Student: The target is a type II toxin-antitoxin system HicA family toxin from Haloferacales.

Target sequence: MSGPPRDFSGREIVSVLSSFGYRKDRQRGSHAIMKYTNPDTNEVRTVTVPLHDRVKIGTLQSIAEQCGADDFDAWCRWIDEHR

Starting nanobody, numbered sequentially: EVQLVESGGGLVQAGGSLRLSCAASGSTSTSIYMRWYRQAPGKQRELVASITIVGVTKYVDSVKGRFTISRDNAENTLYLQMNSLKPEDTAVYYCWDLRSPFSSTSYWGQGTQVTVSS

Structure prediction before any mutation:
Amino acid sequence: MSGPPRDFSGREIVSVLSSFGYRKDRQRGSHAIMKYTNPDTNEVRTVTVPLHDRVKIGTLQSIAEQCGADDFDAWCRWIDEHR
Amino acid sequence: EVQLVESGGGLVQAGGSLRLSCAASGSTSTSIYMRWYRQAPGKQRELVASITIVGVTKYVDSVKGRFTISRDNAENTLYLQMNSLKPEDTAVYYCWDLRSPFSSTSYWGQGTQVTVSS
Repeated sequence: MSGPPRDFSGREIVSVLSSFGYRKDRQRGSHAIMKYTNPDTNEVRTVTVPLHDRVKIGTLQSIAEQCGADDFDAWCRWIDEHR
Repeated sequence: EVQLVESGGGLVQAGGSLRLSCAASGSTSTSIYMRWYRQAPGKQRELVASITIVGVTKYVDSVKGRFTISRDNAENTLYLQMNSLKPEDTAVYYCWDLRSPFSSTSYWGQGTQVTVSS
């Protein structure tokens, strides 16, 4: 079985994050600033998403890290499943 | 630490209905992502339905139109309304809970048996 797709737009990523409780805090130029507040600890996680039509793989890896993902391929499957 | 307890299973005739519940305890926080899985005897556990904190739902094709997943965020409770039940729906049904997005840490319930007789 081939690996997950990695051809995501920034808008697709923002949409998926929003479905999981992130909010768009603001937009800075071509970047959306997404925030998630952990309801158990009140800690805030901030994720910066470039709003390109095709986000480069190195940037996808950085976004996944900001999301707290410990497996990049699993993160990509997650985005693909919920886009 | 979260503990999940499923309830509402039982024996029902084909064509009947059941409503499963999954109550989370040990935390008052709202779950970010919840799923129902099921495991029939001799088979692997399979995804049935999922729901996000904002109410976006997905279903496996075999239950679309018959099963409805829902949640009560205030009571931290997950539901599965199962209508038009078939013998192939016979399985142990498990609740699954993710407390933080994209985390590797998730919680499983102990399961509730659903048996559908012909």

The structures are predictions, and every verdict on binding is computed from them rather than measured.

Assume L98W is introduced in the binder's CDR3, with no reliable starting pose to show what Leu98 touches. Is binding predicted to drop?

Tutor: Yes, it is predicted to drop. The variant has no convincing pose either, so contacts cannot say why. The starting design remains the incumbent.

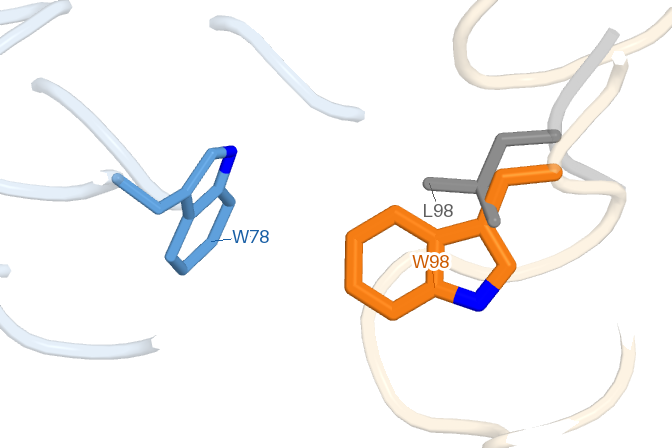
L98W near target Trp78, with the old side chain gray, the new one orange and target residues blue. Throughout, dashed lines are the polar contacts of just the one model drawn; the discussion ignores those that don't recur across predictions.

Student: Rate P101M, also in CDR3 and with unknown starting contacts, as positive, negative or null for affinity.

Tutor: Positive, the predictions say, and it becomes the incumbent. A defined pose emerges, with Met101 against target Phe20 and Tyr22. Flexible, nonpolar methionine probably fits among these rings better than proline.

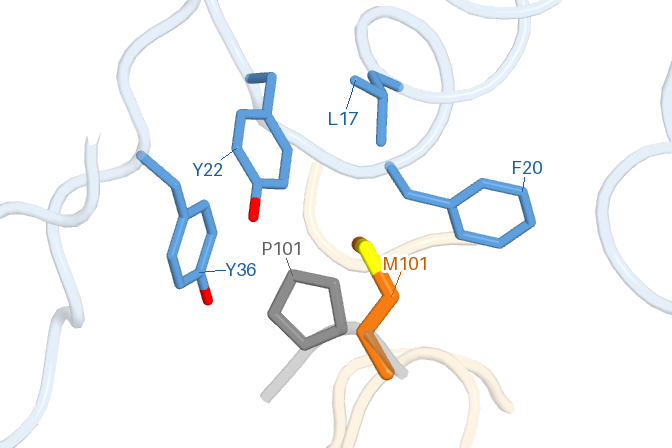
P101M with target Leu17, Phe20, Tyr22 and Tyr36.

Student: How does M101P with F102V look for binding? Met101 has those aromatic contacts, and neighboring Phe102 rests against target Leu17, Cys67, Trp75 and Trp78.

Tutor: Very poor; predicted binding falls sharply and the pose dissolves. Both mutations shrink hydrophobic side chains, which may leave the patch underfilled.

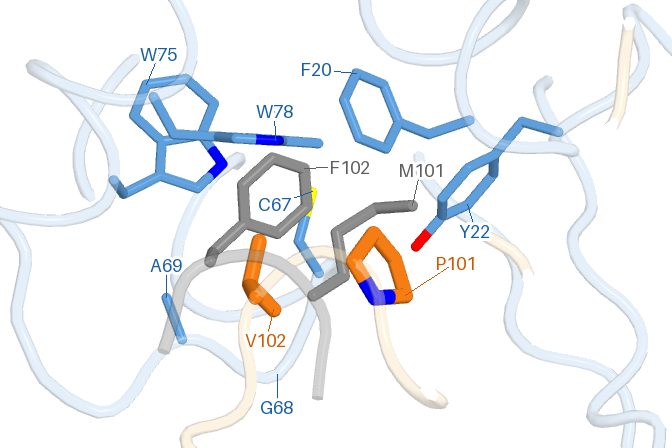
M101P and F102V with target Phe20, Tyr22, Trp75 and Trp78.

Student: In CDR1, Thr30 touches target Pro39 and hydrogen-bonds to Asp40, partly through backbone. Would T30K lower predicted binding?

Tutor: Yes, and no reliable pose remains. Lysine might seem suited to an aspartate, but this loop probably favors threonine's short, branched shape and hydroxyl.

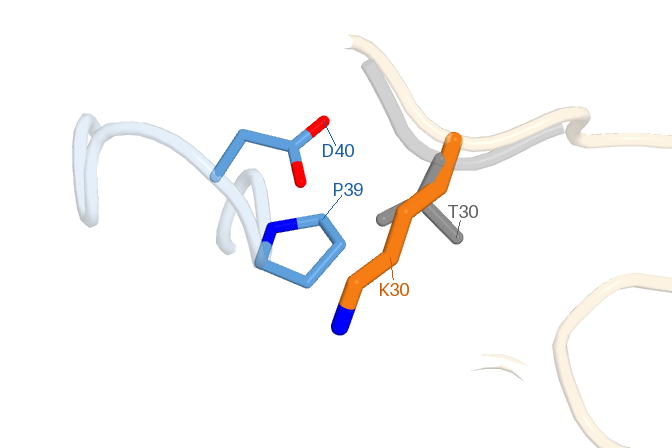
T30K overlaid on the earlier pose, with target Pro39 and Asp40.

Student: Val56 in CDR2 only grazes target Ser19. Is V56I positive, negative or null?

Tutor: Null, most likely. Ile56 sits more fully against Ser19, but a little extra contact at the rim seems to add nothing. The incumbent stays.

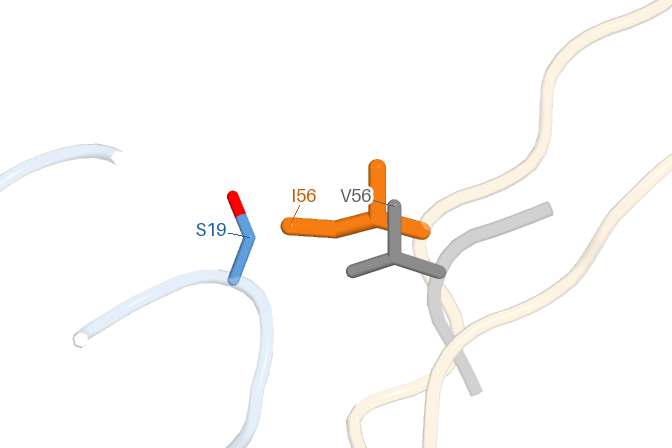
V56I with target Ser19.

Student: How does R35E look, given that Arg35 in CDR1 forms a salt bridge with target Glu81?

Tutor: Very poor: the model predicts much weaker binding and cannot place the binder. Reversing the charge presumably turns attraction to Glu81 into repulsion.

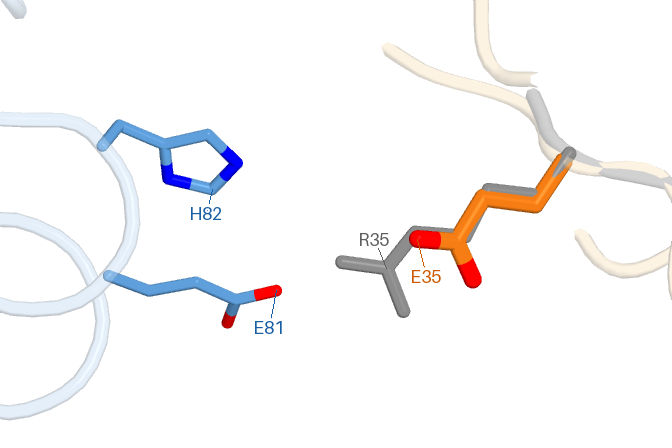
R35E overlaid on the earlier pose, with target Glu81 and His82.

Student: Suppose T30S and F102A come together, altering the contacts with target Pro39 and Asp40 and with the patch around Trp75. Is a drop predicted?

Tutor: Yes, a large one, with no dependable pose. Losing the phenyl ring is a plausible cause, but Thr30 loses a methyl too, so the blame cannot be divided.

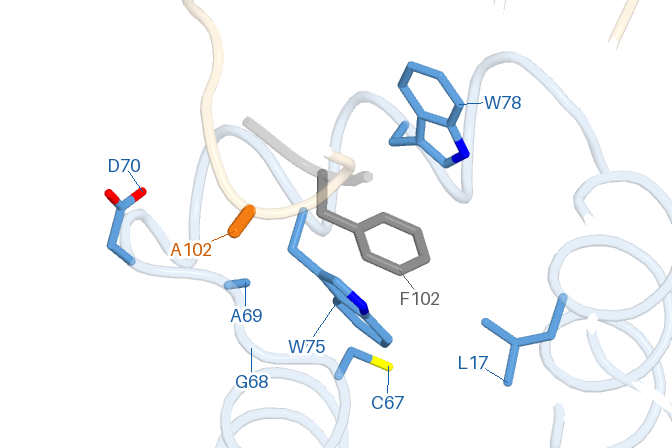
F102A overlaid on the earlier pose, with target Leu17, Cys67, Trp75 and Trp78.

Student: Rate S29T with T30S. Ser29 just brushes target Asp40, while Thr30 bonds to it and touches Pro39.

Tutor: Negative, by prediction, and the pose becomes uncertain. Serine keeps a hydroxyl, so Thr30's methyl may matter, although Thr29 could also be responsible.

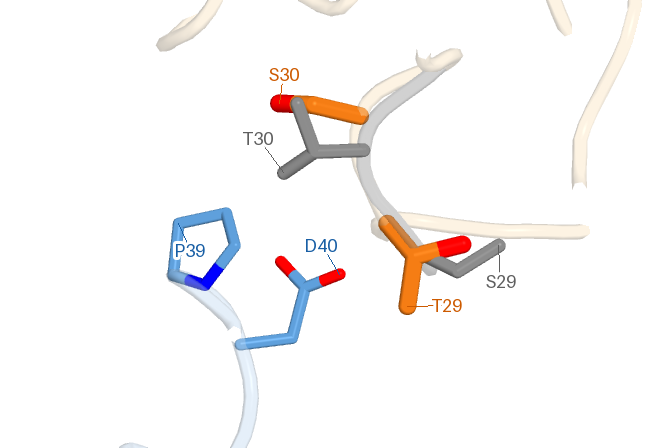
S29T and T30S overlaid on the earlier pose, with target Pro39 and Asp40.

Student: How does L98Q with S100R look? Leu98 leans on target Trp78, and Ser100 has no lasting partner.

Tutor: Very promising: predicted binding improves greatly, making this the incumbent. Gln98 still meets Trp78, Arg100 forms a salt bridge with target Asp70, and binder Phe102 adds target Ala69. The new charge pair is an appealing explanation, though neither mutation appears alone.

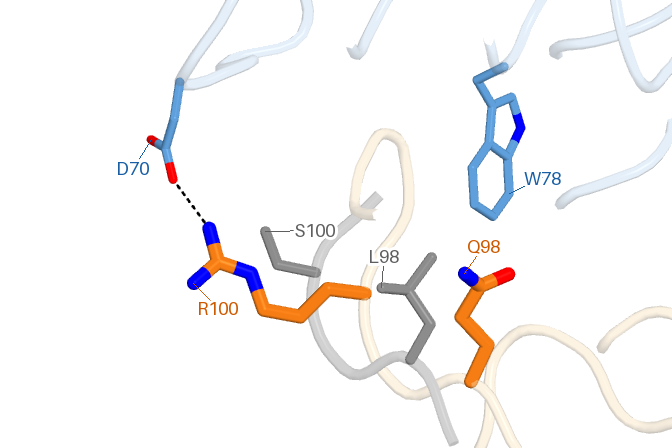
L98Q and S100R with target Asp70 and Trp78.

Student: Ser104 in CDR3 has no consistent target contact. With S104D, is binding predicted to drop?

Tutor: No, it is predicted to rise, and this becomes the incumbent. Asp104 pairs with Arg77 on a target helix. That salt bridge apparently outweighs binder Phe102 losing touch with target Ala69.

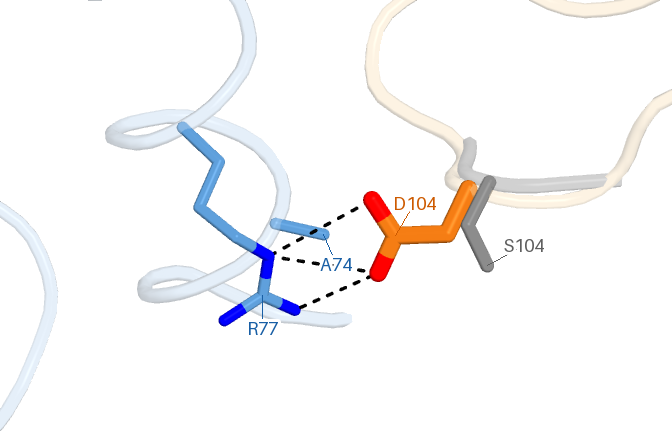
S104D with target Ala74 and Arg77.

Student: Rate M101P with D104S. Met101 now contacts target Phe20, Tyr22, Tyr36 and Trp78, and Asp104 pairs with Arg77.

Tutor: Strongly negative in the predictions. Pro101 only skims Trp78, Ser104 only skims target Asp70, and binder Thr30 leaves target Pro39. Contacts gained elsewhere fail to compensate, probably because two helpful mutations are undone at once.

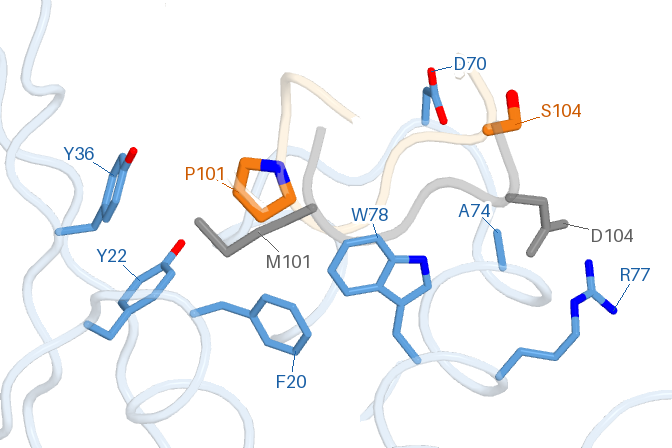
M101P and D104S with target Phe20, Tyr22, Arg77 and Trp78.

Student: How does Y33G look? Tyr33 in CDR1 lies against target Phe20 and His82.

Tutor: Very poor; computed binding deteriorates sharply. Gly33 holds no stable contact. Binder Arg35 and Ser103 gain hydrogen bonds to target His82 and Asp70, respectively, but these seem no substitute for the ring.

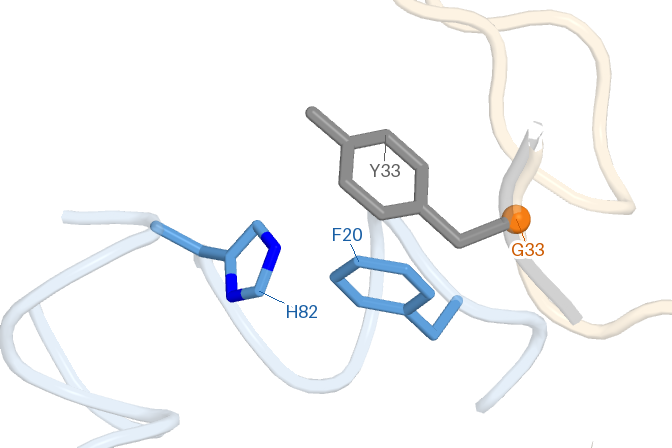
Y33G with target Phe20 and His82.

Student: Assume Y33W and F102W enlarge both rings, one facing target Phe20 and His82, the other Leu17, Cys67, Trp75 and Trp78. Does predicted binding fall?

Tutor: Yes, steeply. Yet Trp33 adds target Trp78 and Glu81, while Trp102 adds Ala69 and a hydrogen bond to the Cys67 backbone. The contacts do not explain the loss; one or both rings may be too bulky.

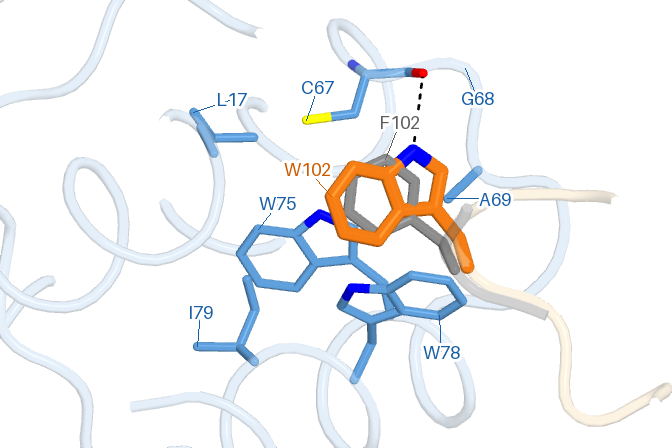
F102W with target Leu17, Cys67, Ala69, Trp75 and Trp78.

Student: Rate Q98Y with F102A. Both original residues touch target Trp78, and Phe102 also reaches Leu17, Cys67 and Trp75.

Tutor: Strongly negative, most likely, with no credible pose. Alanine could leave a cavity and tyrosine could crowd Trp78, but their effects are inseparable here.

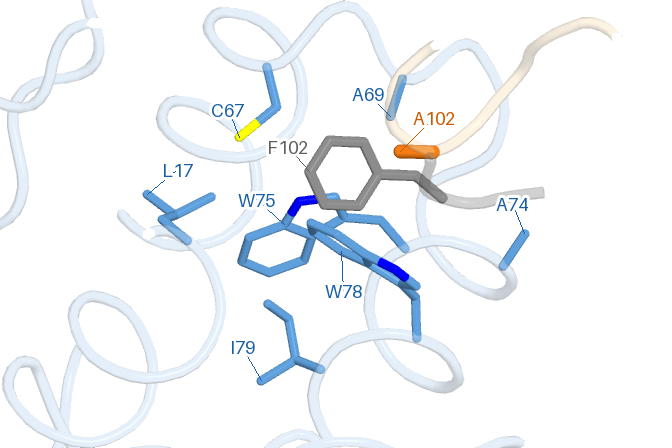
F102A with target Leu17, Cys67, Trp75 and Trp78.

Student: How about S29T with F102I? Ser29 grazes target Asp40, and Phe102 occupies that same hydrophobic pocket.

Tutor: Very poor, as modelled. Thr29 still grazes Asp40. Ile102 touches target Ala69, Trp75 and Trp78 but misses Leu17 and Cys67. Binder Ile32 and Gln98 also lose Trp78, and Val54 loses target Ser19. Hydrophobicity alone may be insufficient, though Thr29 could contribute.

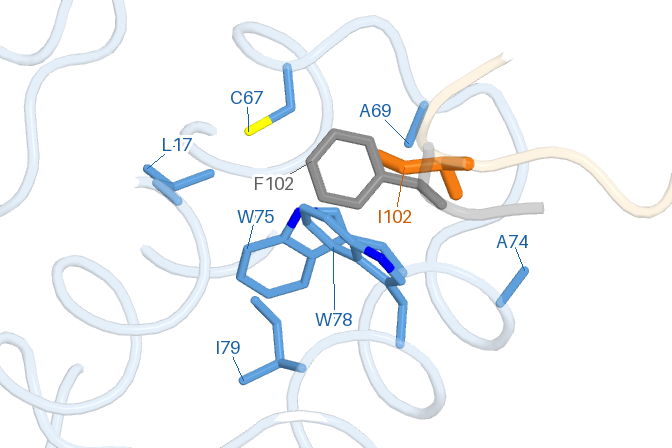
F102I with target Leu17, Cys67, Ala69, Trp75 and Trp78.

Student: Suppose F102P alone replaces the ring that spans target Leu17, Cys67, Trp75 and Trp78. Is a drop predicted?

Tutor: Yes, a large one, this time attributable to position 102. Pro102 meets Ala69 and both tryptophans but misses Leu17 and Cys67. Binder Ile32 and Gln98 lose Trp78, and Met101 loses target Tyr36. The phenyl ring probably fills the pocket and helps seat other contacts, while proline may also distort the loop.

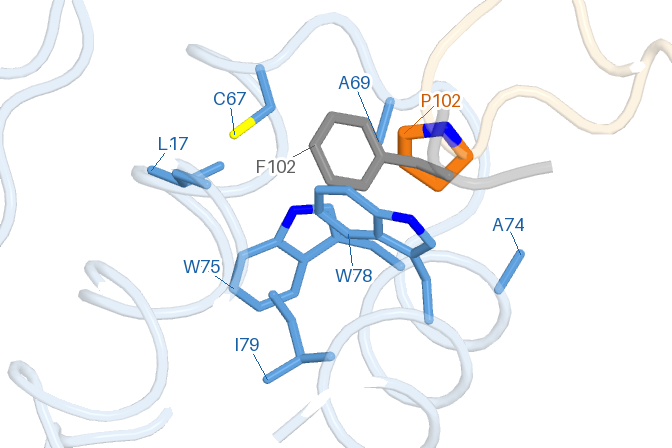
F102P with target Leu17, Cys67, Ala69, Trp75 and Trp78.

Student: Rate R100K, where Arg100 forms the salt bridge to target Asp70.

Tutor: Null, by prediction. Lys100 keeps the bridge, suggesting that positive charge matters more than which residue supplies it. The incumbent keeps arginine.

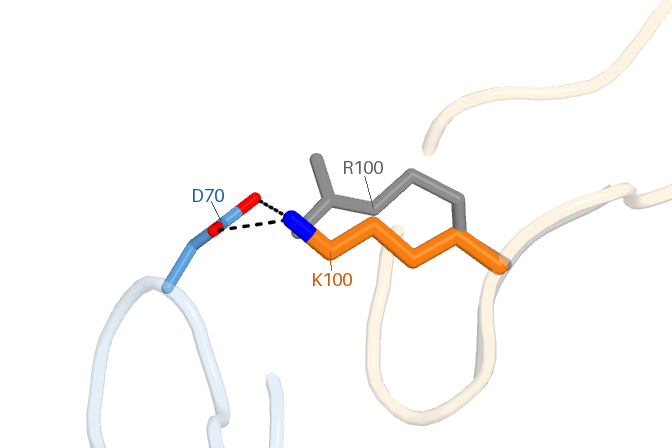
R100K with target Asp70.

Student: How does M101F with D104Y look? Met101 sits among target Phe20, Tyr22, Tyr36 and Trp78, and Asp104 pairs with Arg77.

Tutor: Very poor; expected binding weakens greatly. Phe101 keeps only Phe20 and Tyr36. Tyr104 rests on target Ala74 and Arg77 without a salt bridge, and binder Ile32 loses Phe20. Either a stiffer ring or the missing charge could be responsible.

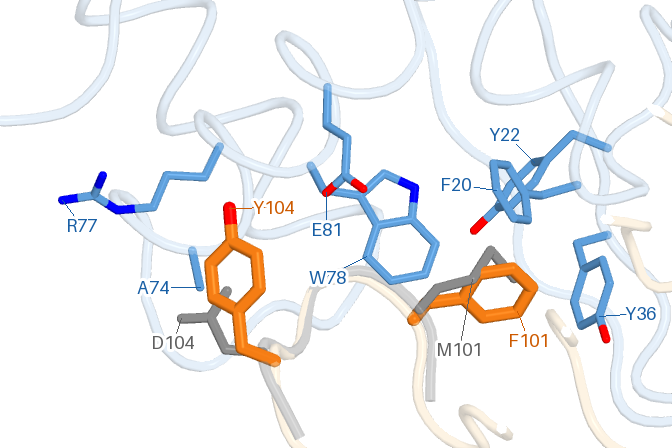
M101F and D104Y with target Phe20, Tyr36, Ala74 and Arg77.

Student: Assume V54T and F102A are combined. Val54 in CDR2 touches target Ser19, and Phe102 contacts Leu17, Cys67, Trp75 and Trp78. Is binding predicted to drop?

Tutor: Yes, heavily. Thr54 gains a hydrogen bond to the Ser19 backbone, but Ala102 keeps only the tryptophans. Binder Ile32 and Gln98 lose Trp78, and Thr52 loses its packing against Ser19. The resemblance to F102P points toward the missing ring, without clearing Thr54.

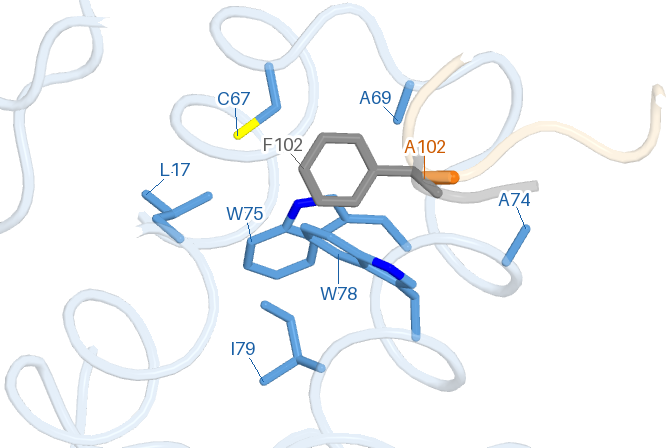
F102A with target Leu17, Cys67, Trp75 and Trp78.

Student: Which design comes out best overall?

Tutor: The one carrying L98Q, S100R, P101M and S104D, all in CDR3. It has a confidently modelled interface and far better predicted binding than the start.

Its sequence: EVQLVESGGGLVQAGGSLRLSCAASGSTSTSIYMRWYRQAPGKQRELVASITIVGVTKYVDSVKGRFTISRDNAENTLYLQMNSLKPEDTAVYYCWDQRRMFSDTSYWGQGTQVTVSS

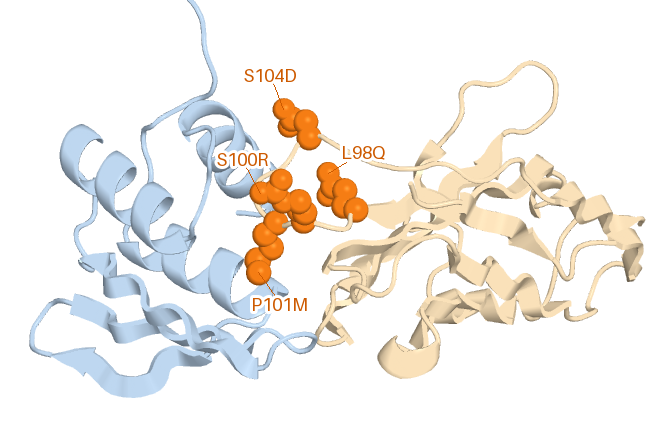
The final complex, with the target pale blue, the binder pale orange and side chains that differ from the start as orange spheres.

Student: What does this target want from a binder?

Tutor: The predictions favor a closely fitted hydrophobic center with complementary charges around it. Binder Phe102 fills the pocket of target Leu17, Cys67, Trp75 and Trp78, and flexible Met101 fits among Phe20, Tyr22, Tyr36 and Trp78. Binder Tyr33 supplies a ring against target Phe20 and His82, with Ile32 and Gln98 also covering Trp78.

For charge, they favor binder Arg35 opposite target Glu81, arginine or lysine at 100 opposite Asp70, and aspartate at 104 opposite Arg77. Binder Thr30 holds the target's Pro39 and Asp40 loop, while Thr52, Ile53 and Val54 line target Ser19 and Phe20. Binder position 56 tolerates valine or isoleucine.

They disfavor proline at 101, glycine at 33, lysine at 30 and an acid at 35. Every design replacing Phe102 fares far worse, though usually alongside another mutation. Extra contacts alone do not guarantee a predicted gain; shape and charge appear to count for more.